User: The target is isoform 2 of the putative protein PTGES3L: MERQPARTLWYDRPKYVFMEFCVEDSTDVSVLIEDHRVVFSCRNGDGVELYNEIEFYAKVNSKDSQDKRSGRSITCFVRKWKEKVAWPRLTKEDIKPVWLSVDFDNWRDWEGDDEVELAQVEHYAEMHTSHSTHEEIRRL

The starting design is a 63-residue minibinder: NDAELTEQIEGMKAVLAEFLKLLEDPALSGRNRALNRRIIVRLRAAIRRKERRRAARRRRARQ

The two are predicted to dock like this:
């Protein structure tokens, strides 16, 4: 009997990797977070068994990790063993499963929150440098 | 601490490379493509800030 994976979204922060298993009306939810992988299973609202096994990009601290059922999904808060180093992918191997995607709505650079003004100033400076100043060009 | 900053910078550059590759994915929605472009701008700025921080620390260490 073939098991179907749940659609999964992810992003990271300095201390945590965040994962969301996008399953509504789930039952029989099981989340096992280990230092090098997570195993997820449940039944969806139609009674279909869902199963994911994900080997992490790098070691995590399973003892400091947790999962919560929130809204219409299951969210994992996976504590990184090595903090402050961004993960280029969720998975140990460089694979792109169709069920796994970046959570673009929640992804952000880590220093951006505390330095939003500086980032915006540098962004504007980049635009002006890239386009040549419109004022200079127009007045010549 | 220099080694720590260097590792962080290299990690951020690896993430940047992945988002640049995602722009070539034809399955990416227009909305997510726009978000991806904004992420790239912010990530380049964050990398530059951390590189400046590392350079400043290296200058102090030479005193």
């Amino acid at each position: 009997m073939e098991r179907q994976p749940a659609r999964t979204l992810w992003y990271d922060r300095p201390k945590y990797v965040f994962m969301e298993f996008c399953v509504e009306d789930s039952t029989d939810v099981s989340v096992l977070i280990e230092d090098h992988r997570v195993v997820f299973s449940c039944r969806n609202g139609d009674g279909v068994e869902l199963y994911n096994e994900i080997e992490f990009y790098a070691k995590v601290n399973s003892k400091d990790s947790q999962d919560k059922r929130s809204g219409r999904s299951i969210t994992c808060f996976v504590r990184k063993w090595k903090e402050k180093v961004a993960w280029p992918r969720l998975t140990k191997e460089d694979i792109k499963p169709v069920w796994l995607s970046v959570d673009f709505d929640n992804w952000r650079d880590w220093e951006g929150d505390d330095e939003v003004e500086l980032a915006q100033v540098e962004h504007y400076a980049e635009m002006h440098t890239s386009h040549s100043t419109h004022e200079e060009i127009r007045r010549l | 601490n220099d080694a720590e900053l260097t590792e962080q910078i290299e990690g951020m550059k690896a993430v940047l490379a992945e988002f640049l590759k995602l722009l070539e994915d034809p399955a990416l929605s227009g909305r997510n493509r726009a978000l991806n472009r904004r992420i790239i701008v912010r990530l380049r700025a964050a990398i530059r800030r951390k590189e400046r921080r590392r350079a400043a620390r290296r200058r102090r260490a030479r005193q």

Where do they meet?

Reply: The binder's first helix lies along the target loop holding K82, K84, V85, A86 and P88. Both binder helices gather around the target's aromatic F104 and W107, and the second also pairs basic side chains with the target's D105, D109 and E111.

Every structure and outcome here is a computer prediction, with nothing measured. Each trial is compared with the reference, the best design so far.

User: The first trial is R49F. The binder's R49, in helix 2, forms a salt bridge with the target's D109. Does the substitution make it a weaker binder?

Reply: Yes, much weaker by prediction, with no reliable placement on the target. Phenylalanine cannot pair with a carboxylate, so it probably suits this acidic loop poorly.

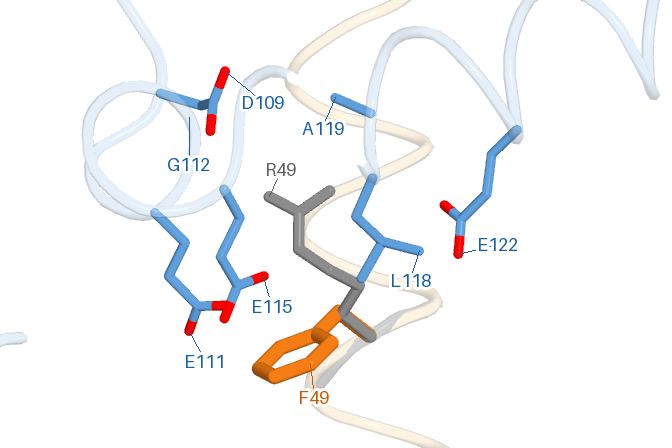
R49F with target D109 and E111; close-ups show the old side chain in gray, the new one in orange and target residues in blue. These views use one predicted model apiece and draw its polar contacts as dashes; some don't hold up in repeat predictions, and the text doesn't count them.

User: In helix 1, V15 rests against the target's A86 and P88. Does V15I make it bind better?

Reply: No, predicted binding is far worse, and no dependable complex emerges. Isoleucine adds just one methylene, which suggests very little spare room against this loop.

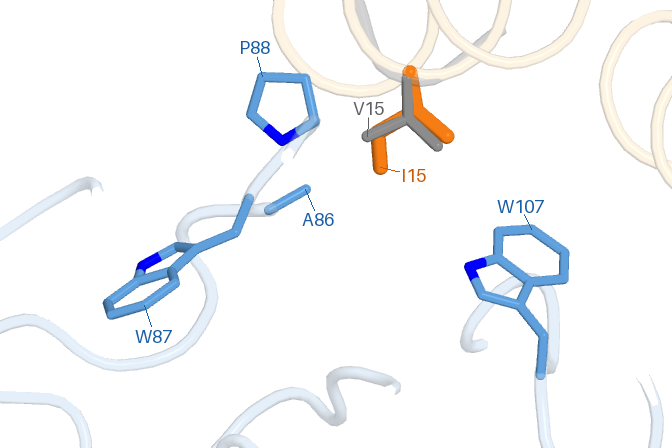
V15I with target A86, W87, P88 and W107.

User: K50, in helix 2, makes a salt bridge with the target's E111. Does K50M do anything to binding?

Reply: Yes, it weakens predicted binding sharply, leaving the binder's position uncertain. Methionine is long and flexible like lysine but uncharged, so the missing charge is the likely cause.

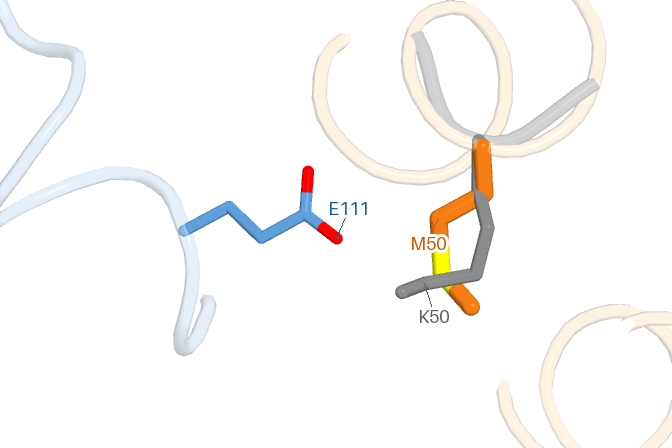
K50M with target E111.

User: Q8 in helix 1 lies against the target's K84, and R49 pairs with D109. Do Q8L and R49Y together weaken binding?

Reply: Yes, the modelled loss is large, with no convincing binding arrangement. Another aromatic in place of R49 could account for it, but leucine's share cannot be separated out.

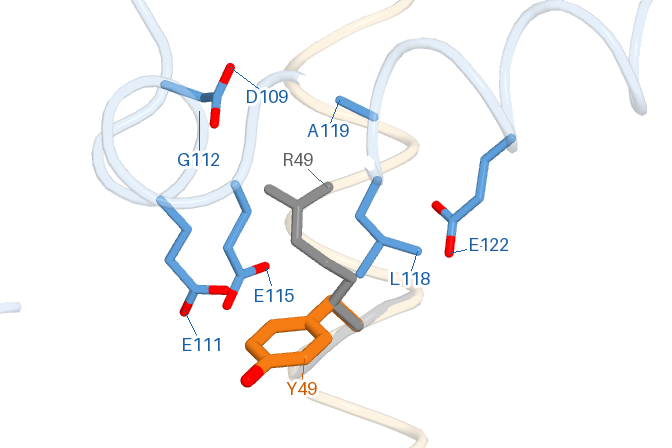
R49Y with target D109, E111 and E115.

User: E18, in helix 1, touches the target's P88 and bridges to K96, but also sits near the like-charged D94. Does E18I improve binding?

Reply: No, it is predicted to bind far worse, without a trustworthy pose. The attraction to K96 may be worth more than any relief from D94, and isoleucine's branched shape may also fit badly.

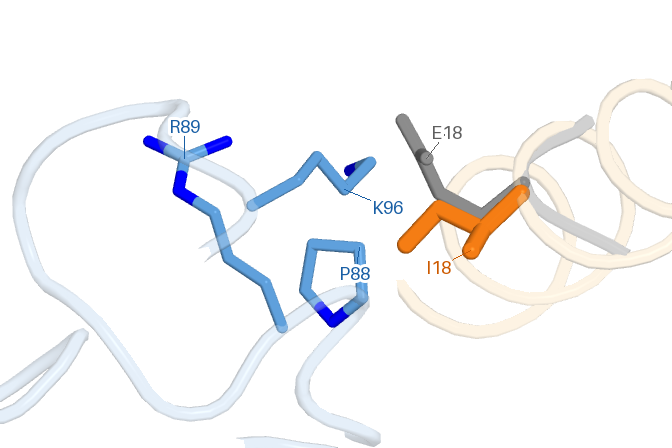
E18I with target P88, R89 and K96.

User: G11 in helix 1 only grazes the target's A86, while N32 in helix 2 contacts F104. Do G11A and N32D together change anything?

Reply: Yes, they strengthen predicted binding, and this variant becomes the reference. A11 now sits against A86, and D32 keeps the F104 contact. Alanine may fill a small gap and steady the helix better than glycine does, though neither substitution can be credited alone.

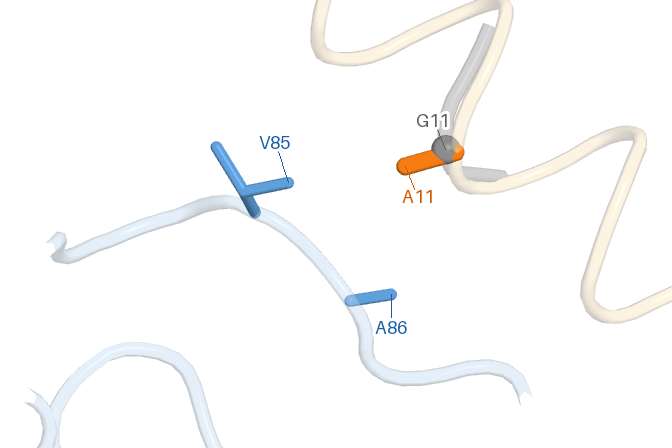
G11A with target V85 and A86.

User: The binder's loop residue L28 touches the target's F104, and R49 now meets E111 as well as bridging to D109. Is the binder weaker with L28Q and R49N?

Reply: Yes, it is expected to be far weaker, and its placement becomes unreliable. Asparagine lacks arginine's reach and charge, while glutamine makes a hydrophobic contact polar. Either could contribute.

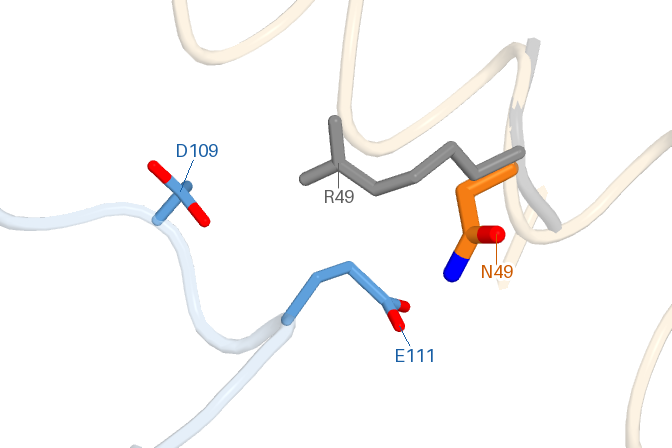
R49N with target D109 and E111.

User: Back at V15, against the target's A86 and P88, does V15Q give better binding?

Reply: No, computed binding falls steeply and no clear pose remains. Glutamine is longer than valine and polar, probably a poor match for a snug, nonpolar spot.

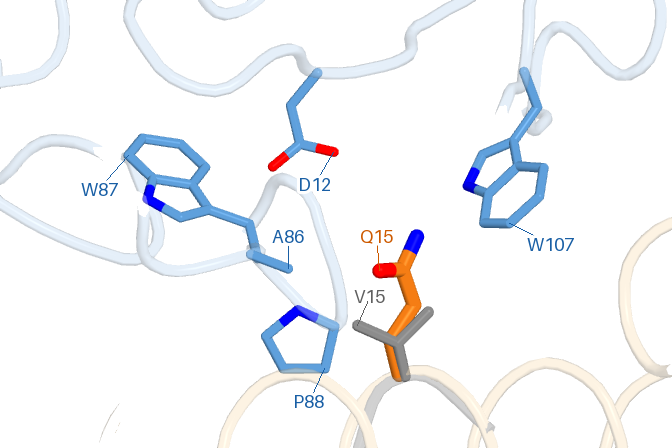
V15Q with target A86, W87, P88 and W107.

User: F19, in helix 1, nestles among the target's V102, F104 and W107. Does F19I have any effect?

Reply: Yes, it greatly weakens predicted binding, with no well-defined complex. Isoleucine is still hydrophobic, so the ring's size and flat shape seem to be what this cluster needs.

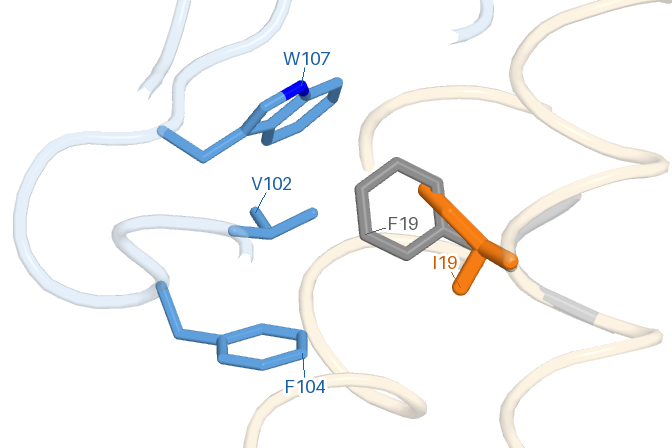
F19I with target V102, F104 and W107.

User: N36, in helix 2, lies against the target's F104. Does N36L make for a weaker binder?

Reply: Not weaker; stronger, in fact, by prediction, so L36 joins A11 and D32 in the reference. Leucine keeps the contact with F104, although the binder's L28 loses its own. A nonpolar side chain probably covers the ring better than an amide, and leucine also favors a helix.

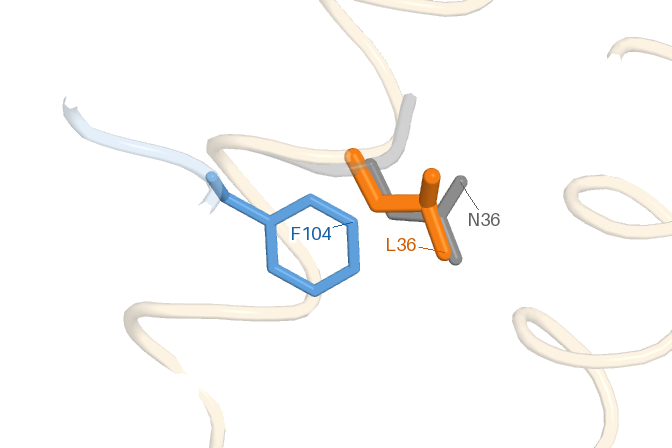
N36L with target F104.

User: In helix 1, A11 now touches the target's V85 and A86, and L22 touches F104. Does A11F with L22E bind better?

Reply: No, far worse in the model, which finds no credible pose. Phenylalanine may crowd the target loop, and glutamate brings charge to a hydrophobic patch. The trial cannot tell these apart.

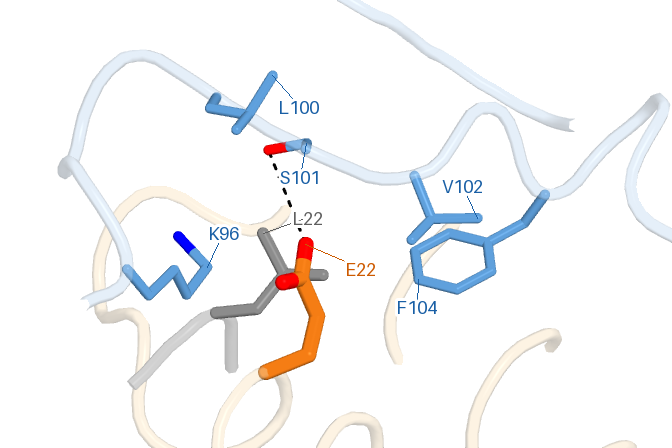
L22E with target K96, V102 and F104.

User: Q8 contacts the target's K84, and R31 in helix 2 forms a salt bridge with D105. Do Q8D and R31Y affect binding?

Reply: Yes, predicted binding weakens drastically, and the docking becomes uncertain. Tyrosine cannot keep the D105 bridge. Aspartate might seem a match for K84, but it is short and a poor helix former, and its own effect is unresolved.

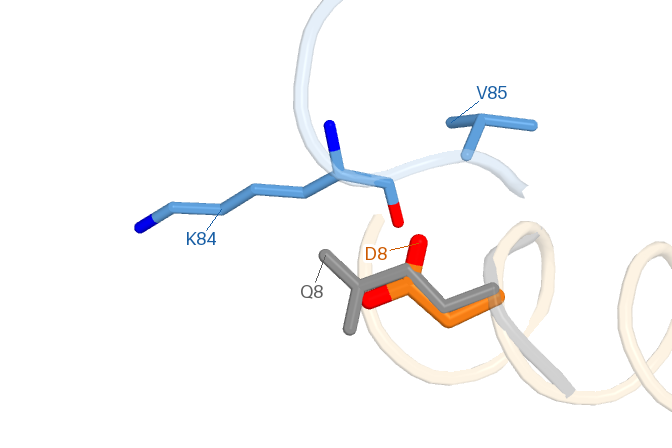
Q8D with target K84 and V85.

User: A46, in helix 2, only brushes the target's D109 and E111 in the reference. Does A46K weaken binding?

Reply: Yes, the prediction is weaker. K46 leans on E111 without forming a salt bridge, and the binder's L43 loses contact with the target's W107. Accommodating lysine may cost more in nearby packing than its charge returns.

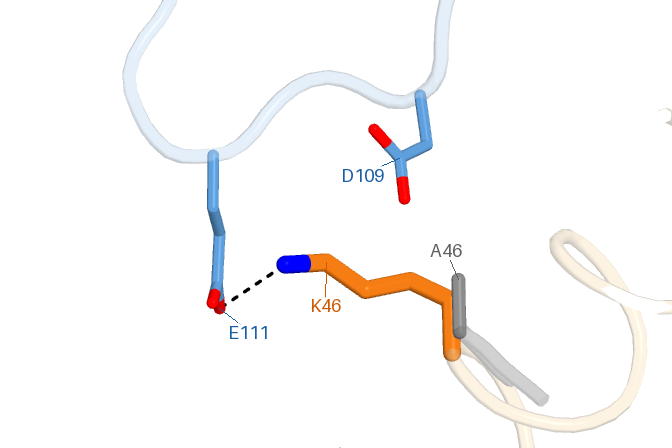
A46K with target D109 and E111.

User: At that same lightly touching alanine, does A46Q improve binding?

Reply: No, predicted binding stays about the same, and the reference keeps A46. Glutamine only skims the target's D109, W110 and E111. There seems to be room for a longer neutral side chain, but little for it to gain.

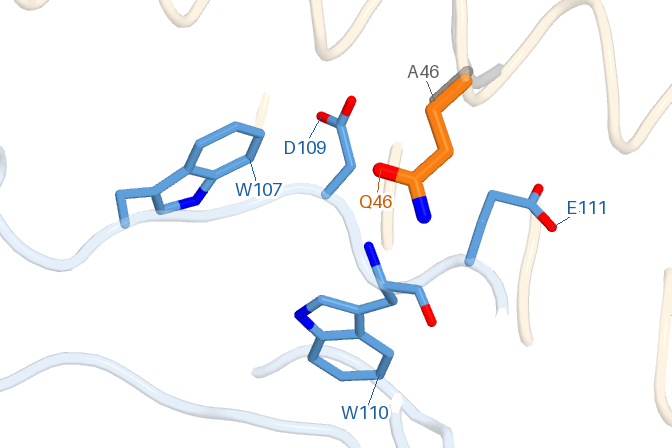
A46Q with target W107, D109, W110 and E111.

User: Does V15W, at the valine facing the target's A86 and P88, do anything to binding?

Reply: Yes, it severely weakens computed binding, leaving no reliable pose. Isoleucine, glutamine and tryptophan differ in chemistry but all exceed valine in size, which points to crowding.

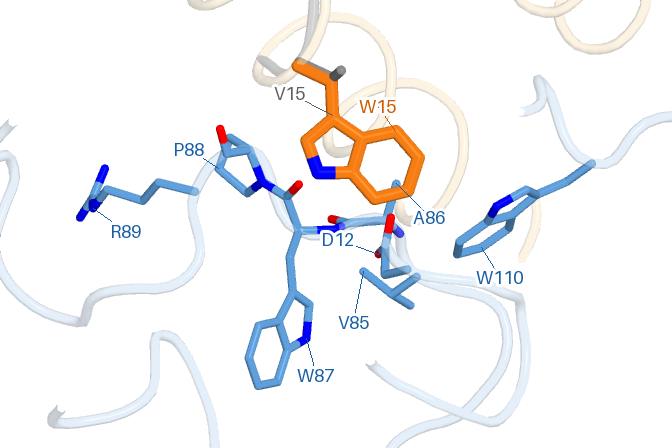
V15W with target A86, W87, P88 and W110.

User: L36 sits on the target's F104. Is the binder weaker with L36E?

Reply: Yes, much weaker by prediction. E36 still reaches F104, so contact alone is not enough. A carboxylate against the ring probably gives up water with no charged partner to compensate.

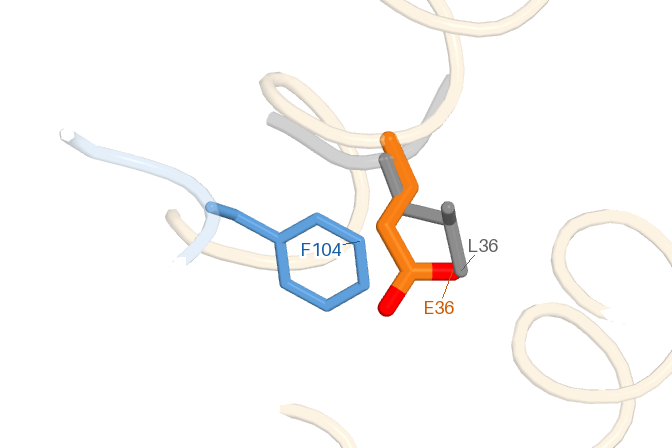
L36E with target F104.

User: R53, farther along helix 2, makes only glancing contact with the target's E111. Does R53Q make it bind better?

Reply: Yes, predicted binding goes up, and Q53 is carried into the reference. Glutamine has no persistent contact with the target, so the contacts do not explain the gain.

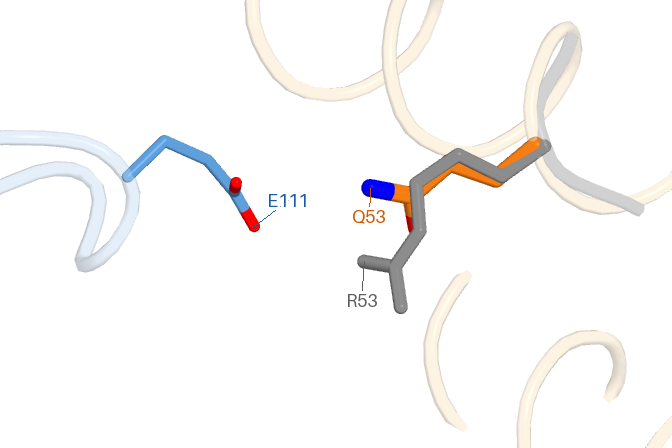
R53Q with target E111.

User: K21, in helix 1, has no regular partner on the target, while L36 covers F104. Do K21Y and L36G together make a difference?

Reply: Yes, they weaken modelled binding heavily, and the binder has no settled position. Glycine removes the side chain covering F104 and tends to loosen a helix. That is the likelier cause, although tyrosine's effect is not isolated.

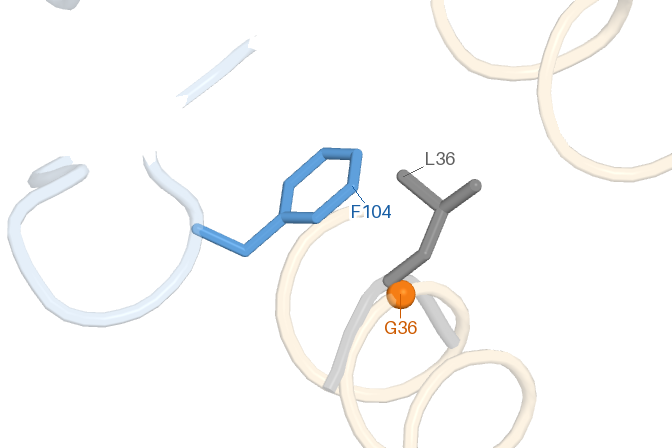
L36G with target F104.

User: With Q53 now in the reference, and L36 still against the target's F104, does L36E weaken binding?

Reply: Yes, the predicted loss is again large. E36 touches F104, but this time the binder also shifts on the target. The repeat supports the inference that this position suits a nonpolar side chain.

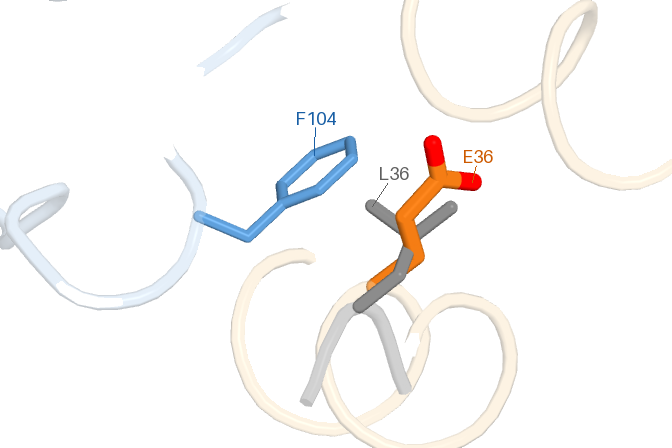
L36E with target F104.

User: Which design comes out best overall?

Reply: The one carrying G11A, N32D, N36L and R53Q. It is predicted to bind far better than the start, with a confidently modelled interface.

Its sequence is: NDAELTEQIEAMKAVLAEFLKLLEDPALSGRDRALLRRIIVRLRAAIRRKERQRAARRRRARQ

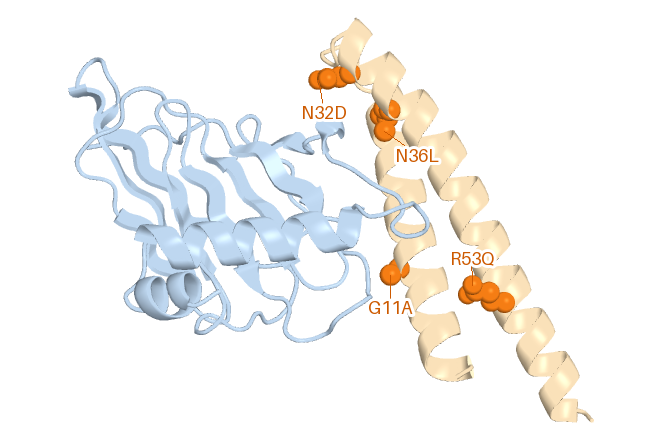
The whole final complex, with the target in pale blue, the binder in pale orange and side chains that differ from the start as orange spheres.

User: What does this target want from a binder?

Reply: The predictions favor a hydrophobic center around the target's V102, F104 and W107. The binder's F19, L22, L35, L36, I39 and L43 supply it, with the clearest evidence for an aromatic ring at 19 and leucine at 36. Against the target's A86 and P88, they favor small nonpolar side chains: valine at 15, and alanine at 11, though that gain comes jointly with D32.

Around the center, they favor complementary charges. In the final model, the binder's E7 pairs with the target's K82, E18 with K96, R31 with D105 and R42 with D109, while R49 rests on E111. Replacing E18, R49 or K50 alone with a hydrophobic residue is predicted to be very costly, although K50's starting salt bridge is absent from the final model.

The predictions argue against extra bulk at 15, losing the ring at 19 and glutamate at 36. Positive charge near the acidic loop is not automatically useful either: they prefer alanine or glutamine to lysine at 46, and glutamine to arginine at 53.